# Tuning a nanobody against a MafI family immunity protein

The target was a MafI family immunity protein from Kribbella amoyensis. Its binding site was mostly helical, mixing hydrophobic side chains with charged, largely acidic ones.

Target sequence: MWWRKRTGSARTPGRVDKVGWDDLLGRLRAVVLDVEASLAPERVQTIWELIDVGEPGIALELLCANLDDLEIEISSSTFTAIKAAGLTMQVDPSYWEVLQVAER

Starting nanobody (VHH) sequence: QVQLVESGGGLVRTGGSLRLSCAASGSISGFIIMKWYRQAPGLQREWIATIFYNGVTSYASSVEGRFTGSRENEETVYLYLNNLEPEDTAVYYCEVLGRGTFRNYWGQGTQVTVSS

A model of the two together, with the target as the first chain:
């Protein structure tokens, strides 16, 4: 959401250069790969579609909502990656604050 | 309870045009993805169009160039059907993934009949 409101539809958000944006998307994709076996296949496909069309914020919201709904326990490293991506994209923290994180 | 309502179907001649609409009845906080499908008698349901929240669209090859999807607002999407052919005769359905609910909803369908 934050990126679209800053206008510049053909570029990465103004505070994150192209390399930083590609790194964010790469880390988000890695999170999806890490947890996809725990989610319904059609939901995973929808998450991928959202990332691919330039909606990674909504993709993260959907990912978190499904992890929470299914009570999926995620690793500390996966949680850290979700939080970092969410902060960068200005996703509401409530999406990841409810997630179940495995004890180390 | 959220339910989708399709409308705008009807009988048209070959070469004609229709505008279908899909609107949520009930409270959702907008949609993440809205998809259009159709089902002709005796055939499997066929995906024909996707409209993403950000306005990006994609189409099945069978309708690309003739059908155009657009978002009217947070809860309403249109599908413009142009240059209709008898093979386009089907019940048209919309499916929405609601942003506020993160659940999928389907409408009951609207009949499109294209006469030669």
């Amino acid at each position: 959401m934050w990126w679209r409101k800053r206008t510049g539809s053909a570029r990465t958000p103004g505070r994150v250069d192209k390399v930083g944006w590609d790194d964010l998307l790469g880390r988000l994709r890695a999170v999806v790969l890490d947890v996809e076996a725990s989610l319904a296949p059609e939901r995973v496909q929808t998450i991928w579609e959202l990332i691919d069309v330039g909606e990674p914020g909504i993709a993260l919201e959907l990912l978190c909502a499904n992890l929470d709904d299914l009570e999926i326990e995620i690793s500390s490293s996966t949680f850290t990656a979700i939080k970092a991506a969410g902060l960068t994209m200005q996703v509401d923290p409530s999406y990841w604050e409810v997630l179940q994180v495995a004890e180390r | 309870q959220v339910q989708l309502v399709e409308s705008g179907g009807g009988l048209v001649r070959t070469g004609g045009s229709l505008r279908l609409s899909c609107a949520a009845s009930g409270s959702i906080s907008g949609f993440i993805i809205m998809k259009w499908y159709r089902q002709a008698p005796g055939l499997q349901r066929e995906w024909i169009a996707t409209i993403f929240y950000n306005g990006v669209t994609s189409y099945a090859s069978s309708v690309e160039g003739r059908f155009t999807g657009s978002r009217e607002n947070e809860e309403t999407v249109y599908l413009y059907l142009n240059n209709l052919e008898p093979e386009d005769t089907a019940v048209y359905y919309c499916e929405v993934l609601g942003r506020g609910t993160f659940r999928n909803y389907w409408g009951q369908g609207t009949q499109v009949t294209v006469s030669s």

Every structure and effect on binding described here was computed, not measured. Residues are numbered sequentially along each chain, rather than by an antibody scheme. Each candidate was made by mutating the incumbent, the best binder so far, within its CDRs, or binding loops.

## 1. I33Y

Binder I33, in CDR1, rested against target L50. Taken on its own, I33Y was predicted to favor binding, and the candidate became the incumbent. The tyrosine packed against target T46 instead, suggesting that a larger, aromatic side chain suited this spot.

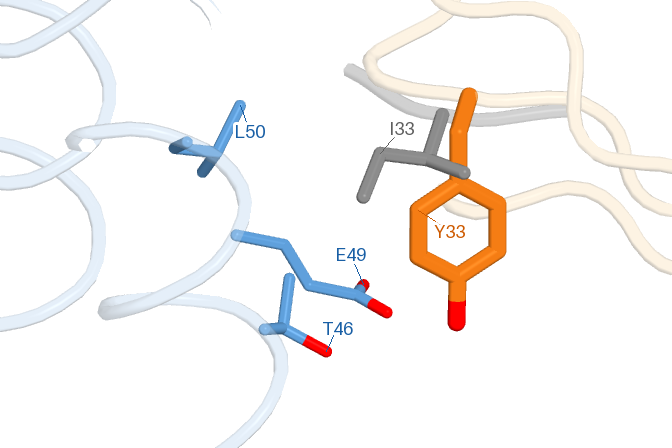
I33Y, with the old side chain gray, the new one orange, and target T46, E49 and L50 blue. These views use one predicted model apiece and draw its polar contacts as dashes; some don't hold up in repeat predictions, and the text doesn't count them.

## 2. F52T

Binder F52, in CDR2, lay across target E49, L50 and V53. The F52T variant's predicted engagement with the target faded sharply, and the incumbent stayed. No reliable pose emerged; threonine was probably too small and polar to replace the ring.

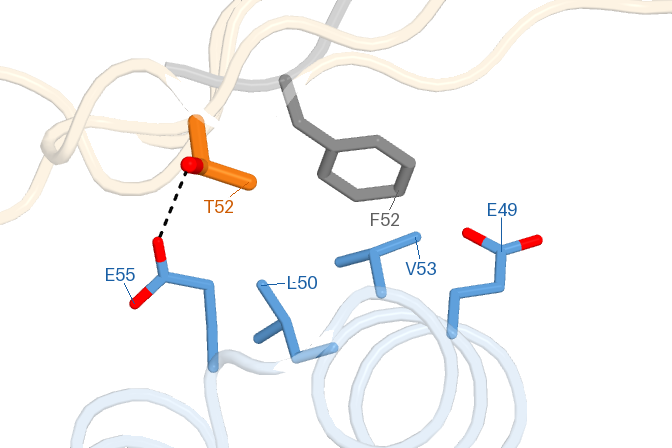
F52T beside target E49, L50, V53 and E55.

## 3. Y53S and R99Y

Binder Y53 had no steady contact in the incumbent, while R99, in CDR3, touched target I58 and formed a salt bridge with E61. Following Y53S and R99Y, the modelled complex showed improved binding, and both were kept.

S53 grazed target W2 and I58. Y99 packed against target I58 and E61 and hydrogen-bonded to the latter. A ring offering both packing and a polar tip may have outweighed the lost salt bridge, though neither mutation was tested alone.

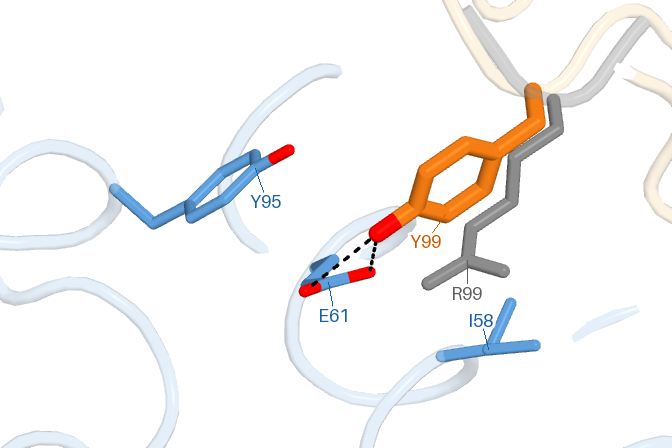
R99Y beside target I58, E61 and Y95.

## 4. I32V and N104D

Binder I32 sat against target L50 and I58, and N104 hydrogen-bonded to target R43. Taken together, I32V and N104D appeared binding-neutral in the model and were not adopted. V32 kept both contacts, and D104 formed a salt bridge with target R43, perhaps merely exchanging one polar interaction for a comparable one.

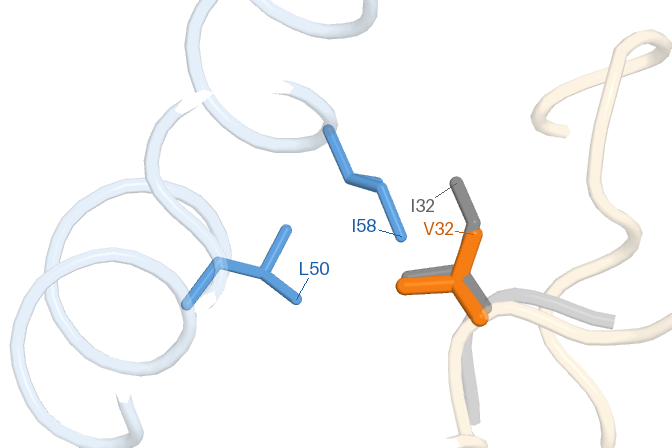
I32V beside target L50 and I58.

## 5. F52L, N54Y and F102I

Binder F52 covered target E49, L50 and V53, and N54 hydrogen-bonded to target E55 and the V53 backbone. Binder F102 nestled among target E61, L62, A65 and Y95, its backbone hydrogen-bonding to R43.

This variant's predicted engagement fell steeply, and it was dropped. It could not be placed with confidence. Losing two packed rings was a plausible cause, but N54Y may also have contributed.

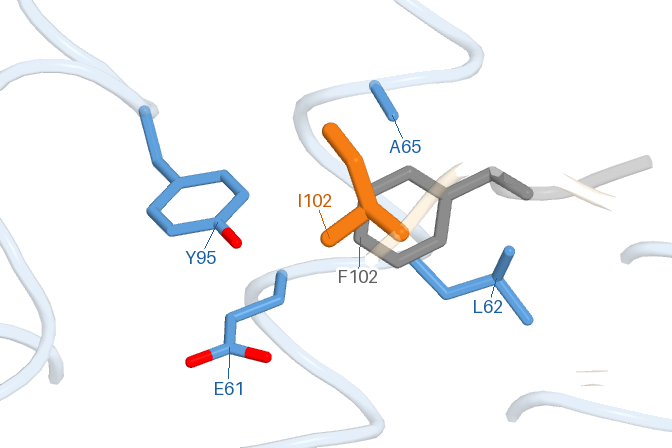
F102I beside target E61, L62, A65 and Y95.

## 6. F52I

The binder's F52 ring spanned target E49, L50 and V53. Following F52I, the modelled complex showed impaired binding, so F52 stayed. Isoleucine reached only target V53, suggesting that hydrophobicity without the ring's breadth was insufficient.

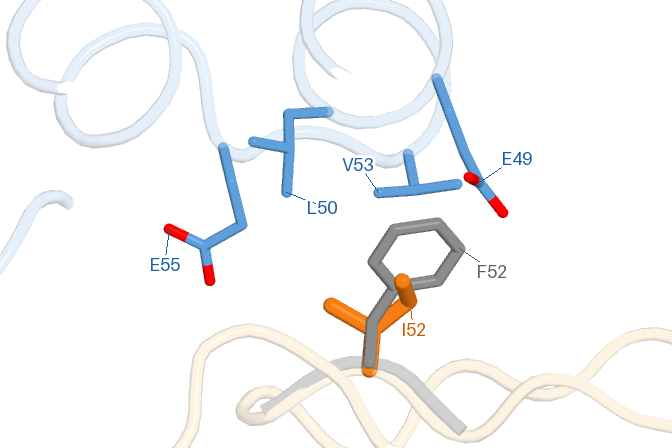
F52I beside target E49, L50, V53 and E55.

## 7. I32M and Y33L

Binder I32 touched target L50 and I58, and Y33 touched target T46. As a pair, I32M and Y33L were predicted to disfavor binding strongly and were discarded.

M32 met target I58 and L62, while L33 only brushed target T46 and E49. The binder shifted, and its Y99 lost target I58, so reshaping CDR1 apparently disturbed CDR3 too.

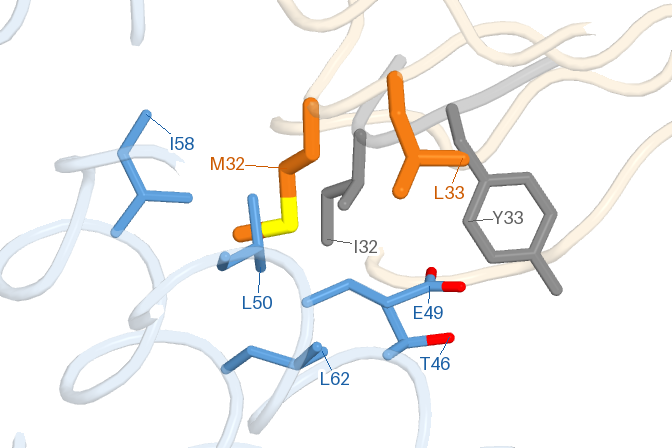
I32M and Y33L beside target T46, E49, L50, I58 and L62.

## 8. I32V, S58R and G98A

Binder I32 contacted target L50 and I58; binder S58 and G98 had no steady partners. This variant's predicted engagement intensified, making it the incumbent.

R58 formed a salt bridge with target D52, V32 preserved the old packing, and A98 made no lasting contact. The pose shifted, separating binder F102 from target Y95. The new charge pair offered a likely explanation, although no candidate isolated it.

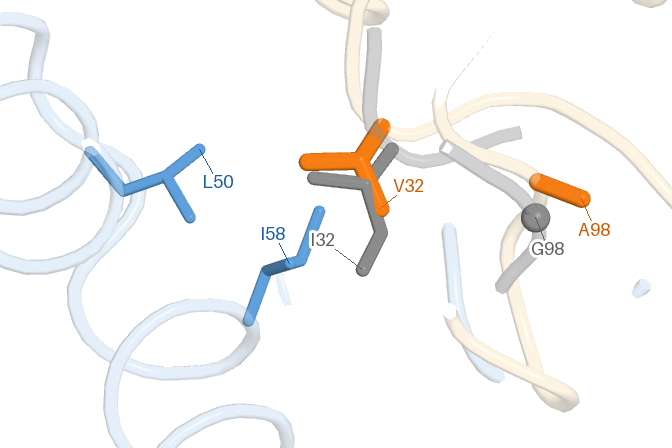
I32V and G98A with target L50 and I58.

## 9. S29W and Y33S

Binder S29 lacked a stable contact, whereas Y33 leaned on target T46. Following S29W and Y33S, computed binding weakened, and the incumbent stood. W29 skimmed target W2 and W3, probably too lightly to compensate for S33 losing touch with the target.

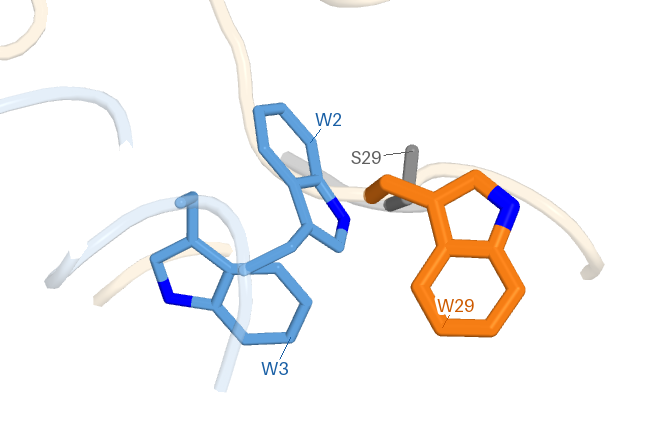
S29W beside target W2 and W3.

## 10. F52L, V56L and F102R

Binder F52 and V56 shared target V53, and F102 occupied the patch around target L62 and A65. Taken together, the mutations were predicted to disfavor binding heavily, and none was kept. The model found no dependable pose. Both rings were again missing, and arginine plausibly suited that partly hydrophobic patch poorly.

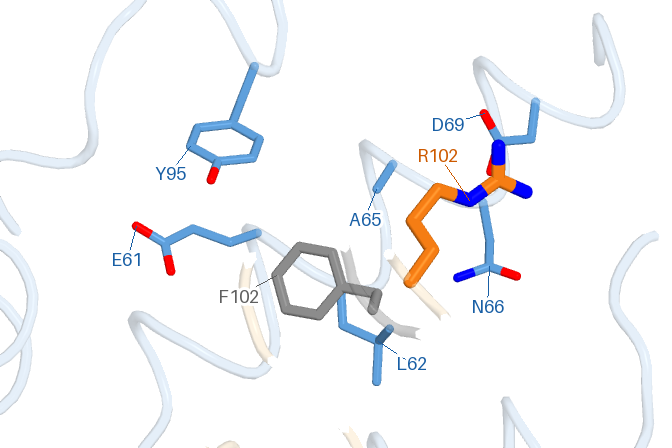
F102R, overlaid on the incumbent's pose, near target E61, L62, A65 and Y95.

## 11. G30K and Y99I

Binder G30 had no steady contact; Y99 packed against target I58 and E61, hydrogen-bonding to E61. The variant's predicted engagement faded, and it was set aside. K30 found no partner and I99 retained only target I58, pointing to the lost E61 interactions as a possible cause.

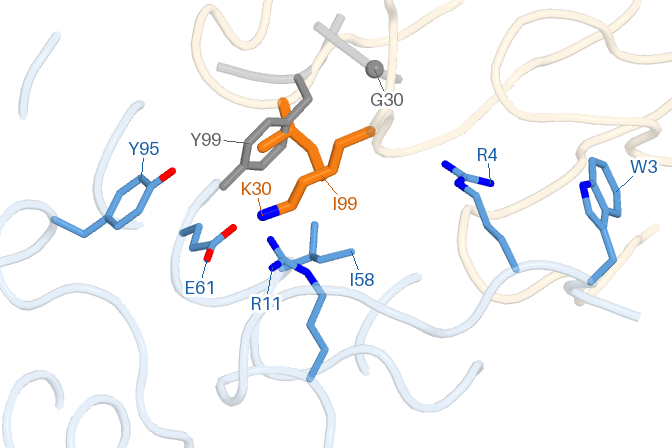
Y99I and G30K with target W3, R4, R11, I58, E61 and Y95.

## 12. F102P

Binder F102 lay against target E61, L62 and A65, with a backbone hydrogen bond to R43. Following F102P, the modelled complex showed greatly impaired binding, so F102 stayed.

Proline kept the hydrogen bond but lost the packing. Binder L97 gained target L62, while Y99 lost target I58. The backbone bond alone seemed unable to make up for the missing ring.

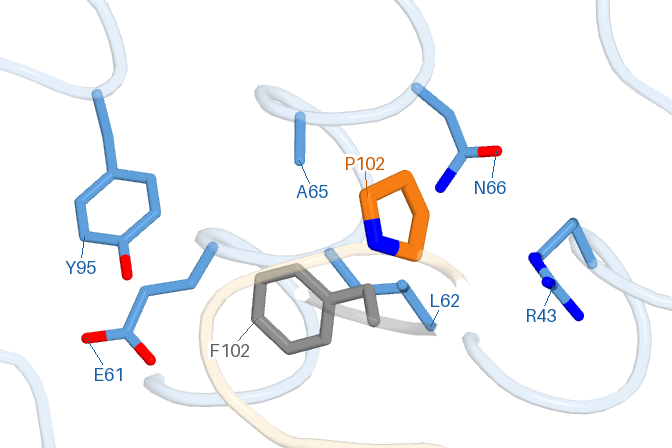
F102P beside target R43, E61, L62 and A65.

## 13. K35L, V56G and Y99K

Binder K35 formed a salt bridge with target E49, V56 touched target V53, and Y99 held target I58 and E61. In combination, the mutations were predicted to disfavor binding strongly and were rejected.

L35 and G56 lost their contacts. K99 kept target I58 and paired with E61, but approached the target's positively charged R11. As the pose shifted, binder R58 traded target D52 for E49, and F102 lost its bond to target R43. These disruptions presumably outweighed new packing by binder L97 and F102 on target L62 and Y95, respectively.

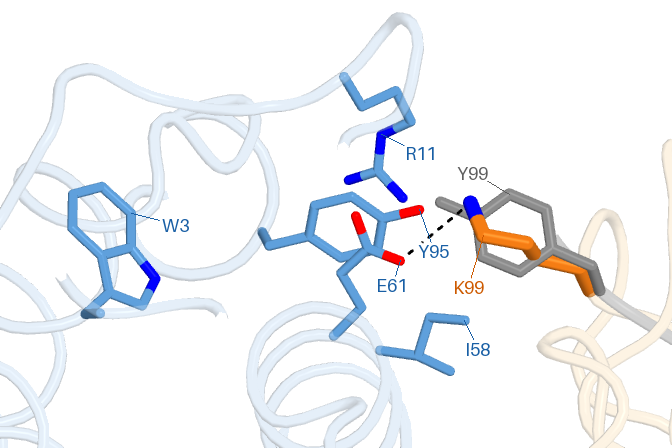
Y99K beside target R11, I58 and E61.

## 14. F52H, S53G and Y99N

Binder F52 covered target E49, L50 and V53; S53 grazed target W3, E55 and I58; Y99 met target I58 and E61. The variant's predicted engagement declined, leaving the incumbent in place. In a shifted pose, H52 touched only target V53, while G53 and N99 had no steady partners. The smaller residues probably left too much surface uncovered.

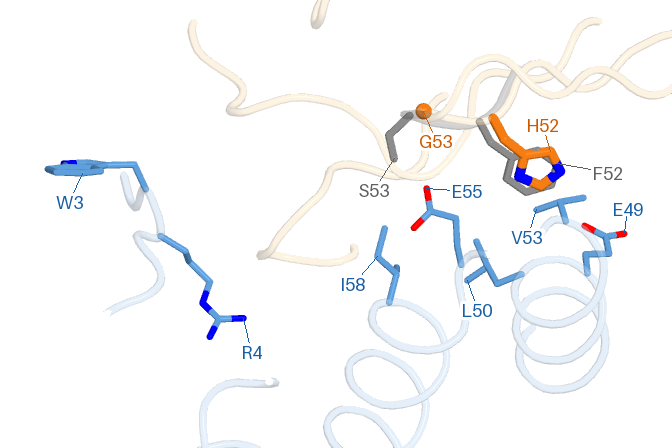
F52H and S53G beside target E49, L50, V53, E55 and I58.

## 15. G30I, F52R and Y99V

Binder G30 had no regular partner, while F52 and Y99 packed around target L50 and I58, respectively. Following these mutations, computed binding was severely impaired, and the candidate was dropped. Its pose was too uncertain to interpret, though removing both rings was a plausible cause.

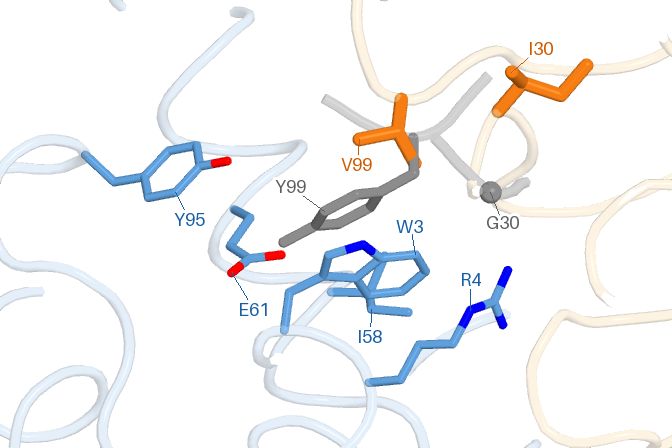
Y99V and G30I, overlaid on the incumbent's pose, with target W3, R4, I58, E61 and Y95.

## 16. L97Y

Binder L97, in CDR3, lightly touched target R43, T46 and L62. Taken on its own, L97Y was predicted to disfavor binding and was not kept.

Tyrosine packed against those same residues and hydrogen-bonded to target R43, but the binder moved and its F102 lost the backbone bond to R43. Added bulk may have bought local contacts at the expense of overall fit.

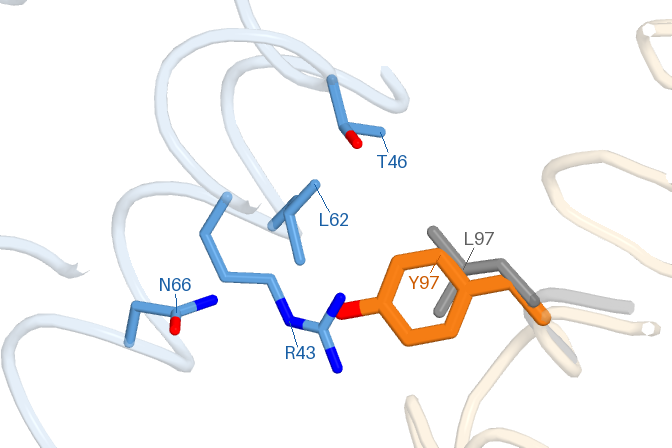
L97Y beside target R43, T46, L62 and N66.

## 17. Y33W

Binder Y33 rested on target T46. The Y33W variant's predicted engagement remained steady, and the incumbent stayed. Tryptophan only grazed T46, hinting that aromatic bulk mattered more than that particular contact.

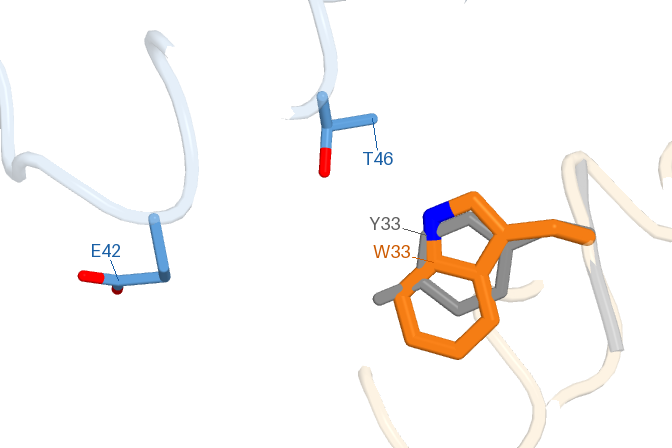
Y33W beside target E42 and T46.

## 18. F31Y and F52I

Binder F31 had no steady contact, while F52 spanned target E49, L50 and V53. Following F31Y and F52I, the modelled complex showed much weaker binding, and neither was adopted.

Y31 remained unengaged, I52 reached only target V53, and binder R58 lost its salt bridge to target D52. Reduced packing, as in candidate 6, was perhaps compounded by the broken charge pair.

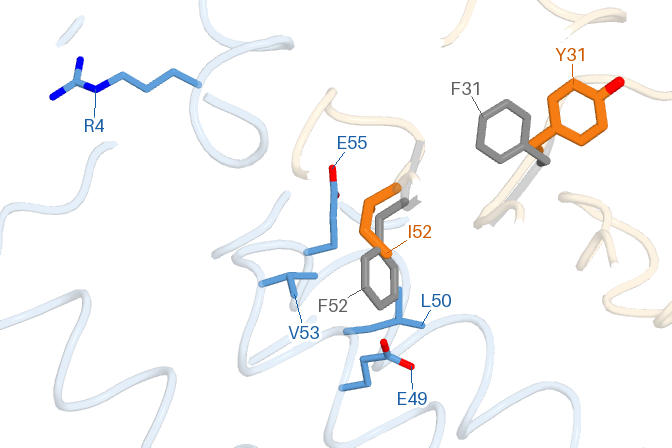
F52I and F31Y with target R4, E49, L50, V53 and E55.

## The final design and what the target wants

Candidate 8 was the best overall, with far better predicted binding than the start and a confidently modelled interface. It carried I32V, I33Y, Y53S, S58R, G98A and R99Y.

Final sequence: QVQLVESGGGLVRTGGSLRLSCAASGSISGFVYMKWYRQAPGLQREWIATIFSNGVTRYASSVEGRFTGSRENEETVYLYLNNLEPEDTAVYYCEVLAYGTFRNYWGQGTQVTVSS

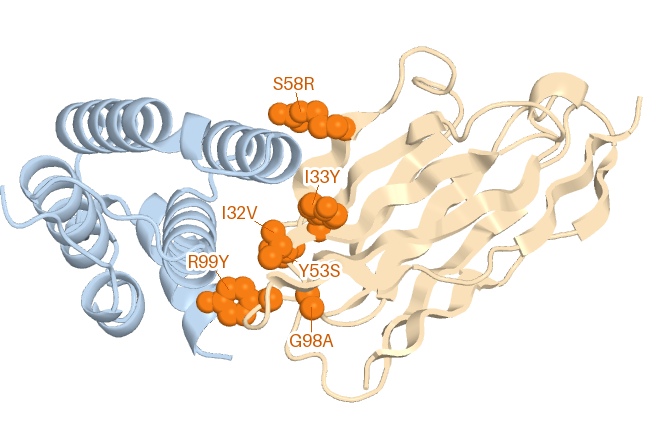
The final complex, with the target pale blue, the binder pale orange and side chains changed from the start as orange spheres.

The predictions most clearly favored two binder phenylalanines: F52 over target E49, L50 and V53, and F102 against target E61, L62 and A65. They also favored an aromatic residue at binder position 33, and accepted valine or isoleucine at 32 against target L50 and I58. Tyrosine at 99 appeared to suit target I58 and E61, although that evidence came from combined mutations.

Around this core, the preferred design paired binder K35 and R58 with target E49 and D52, packed V56 against target V53, and hydrogen-bonded N54 and N104 to target E55 and R43. Their individual contributions were not isolated.

The predictions argued against replacing either phenylalanine, shrinking the rings at 33 or 99, or enlarging L97 to tyrosine. They favored keeping the aromatic packing intact and placing complementary charges around it.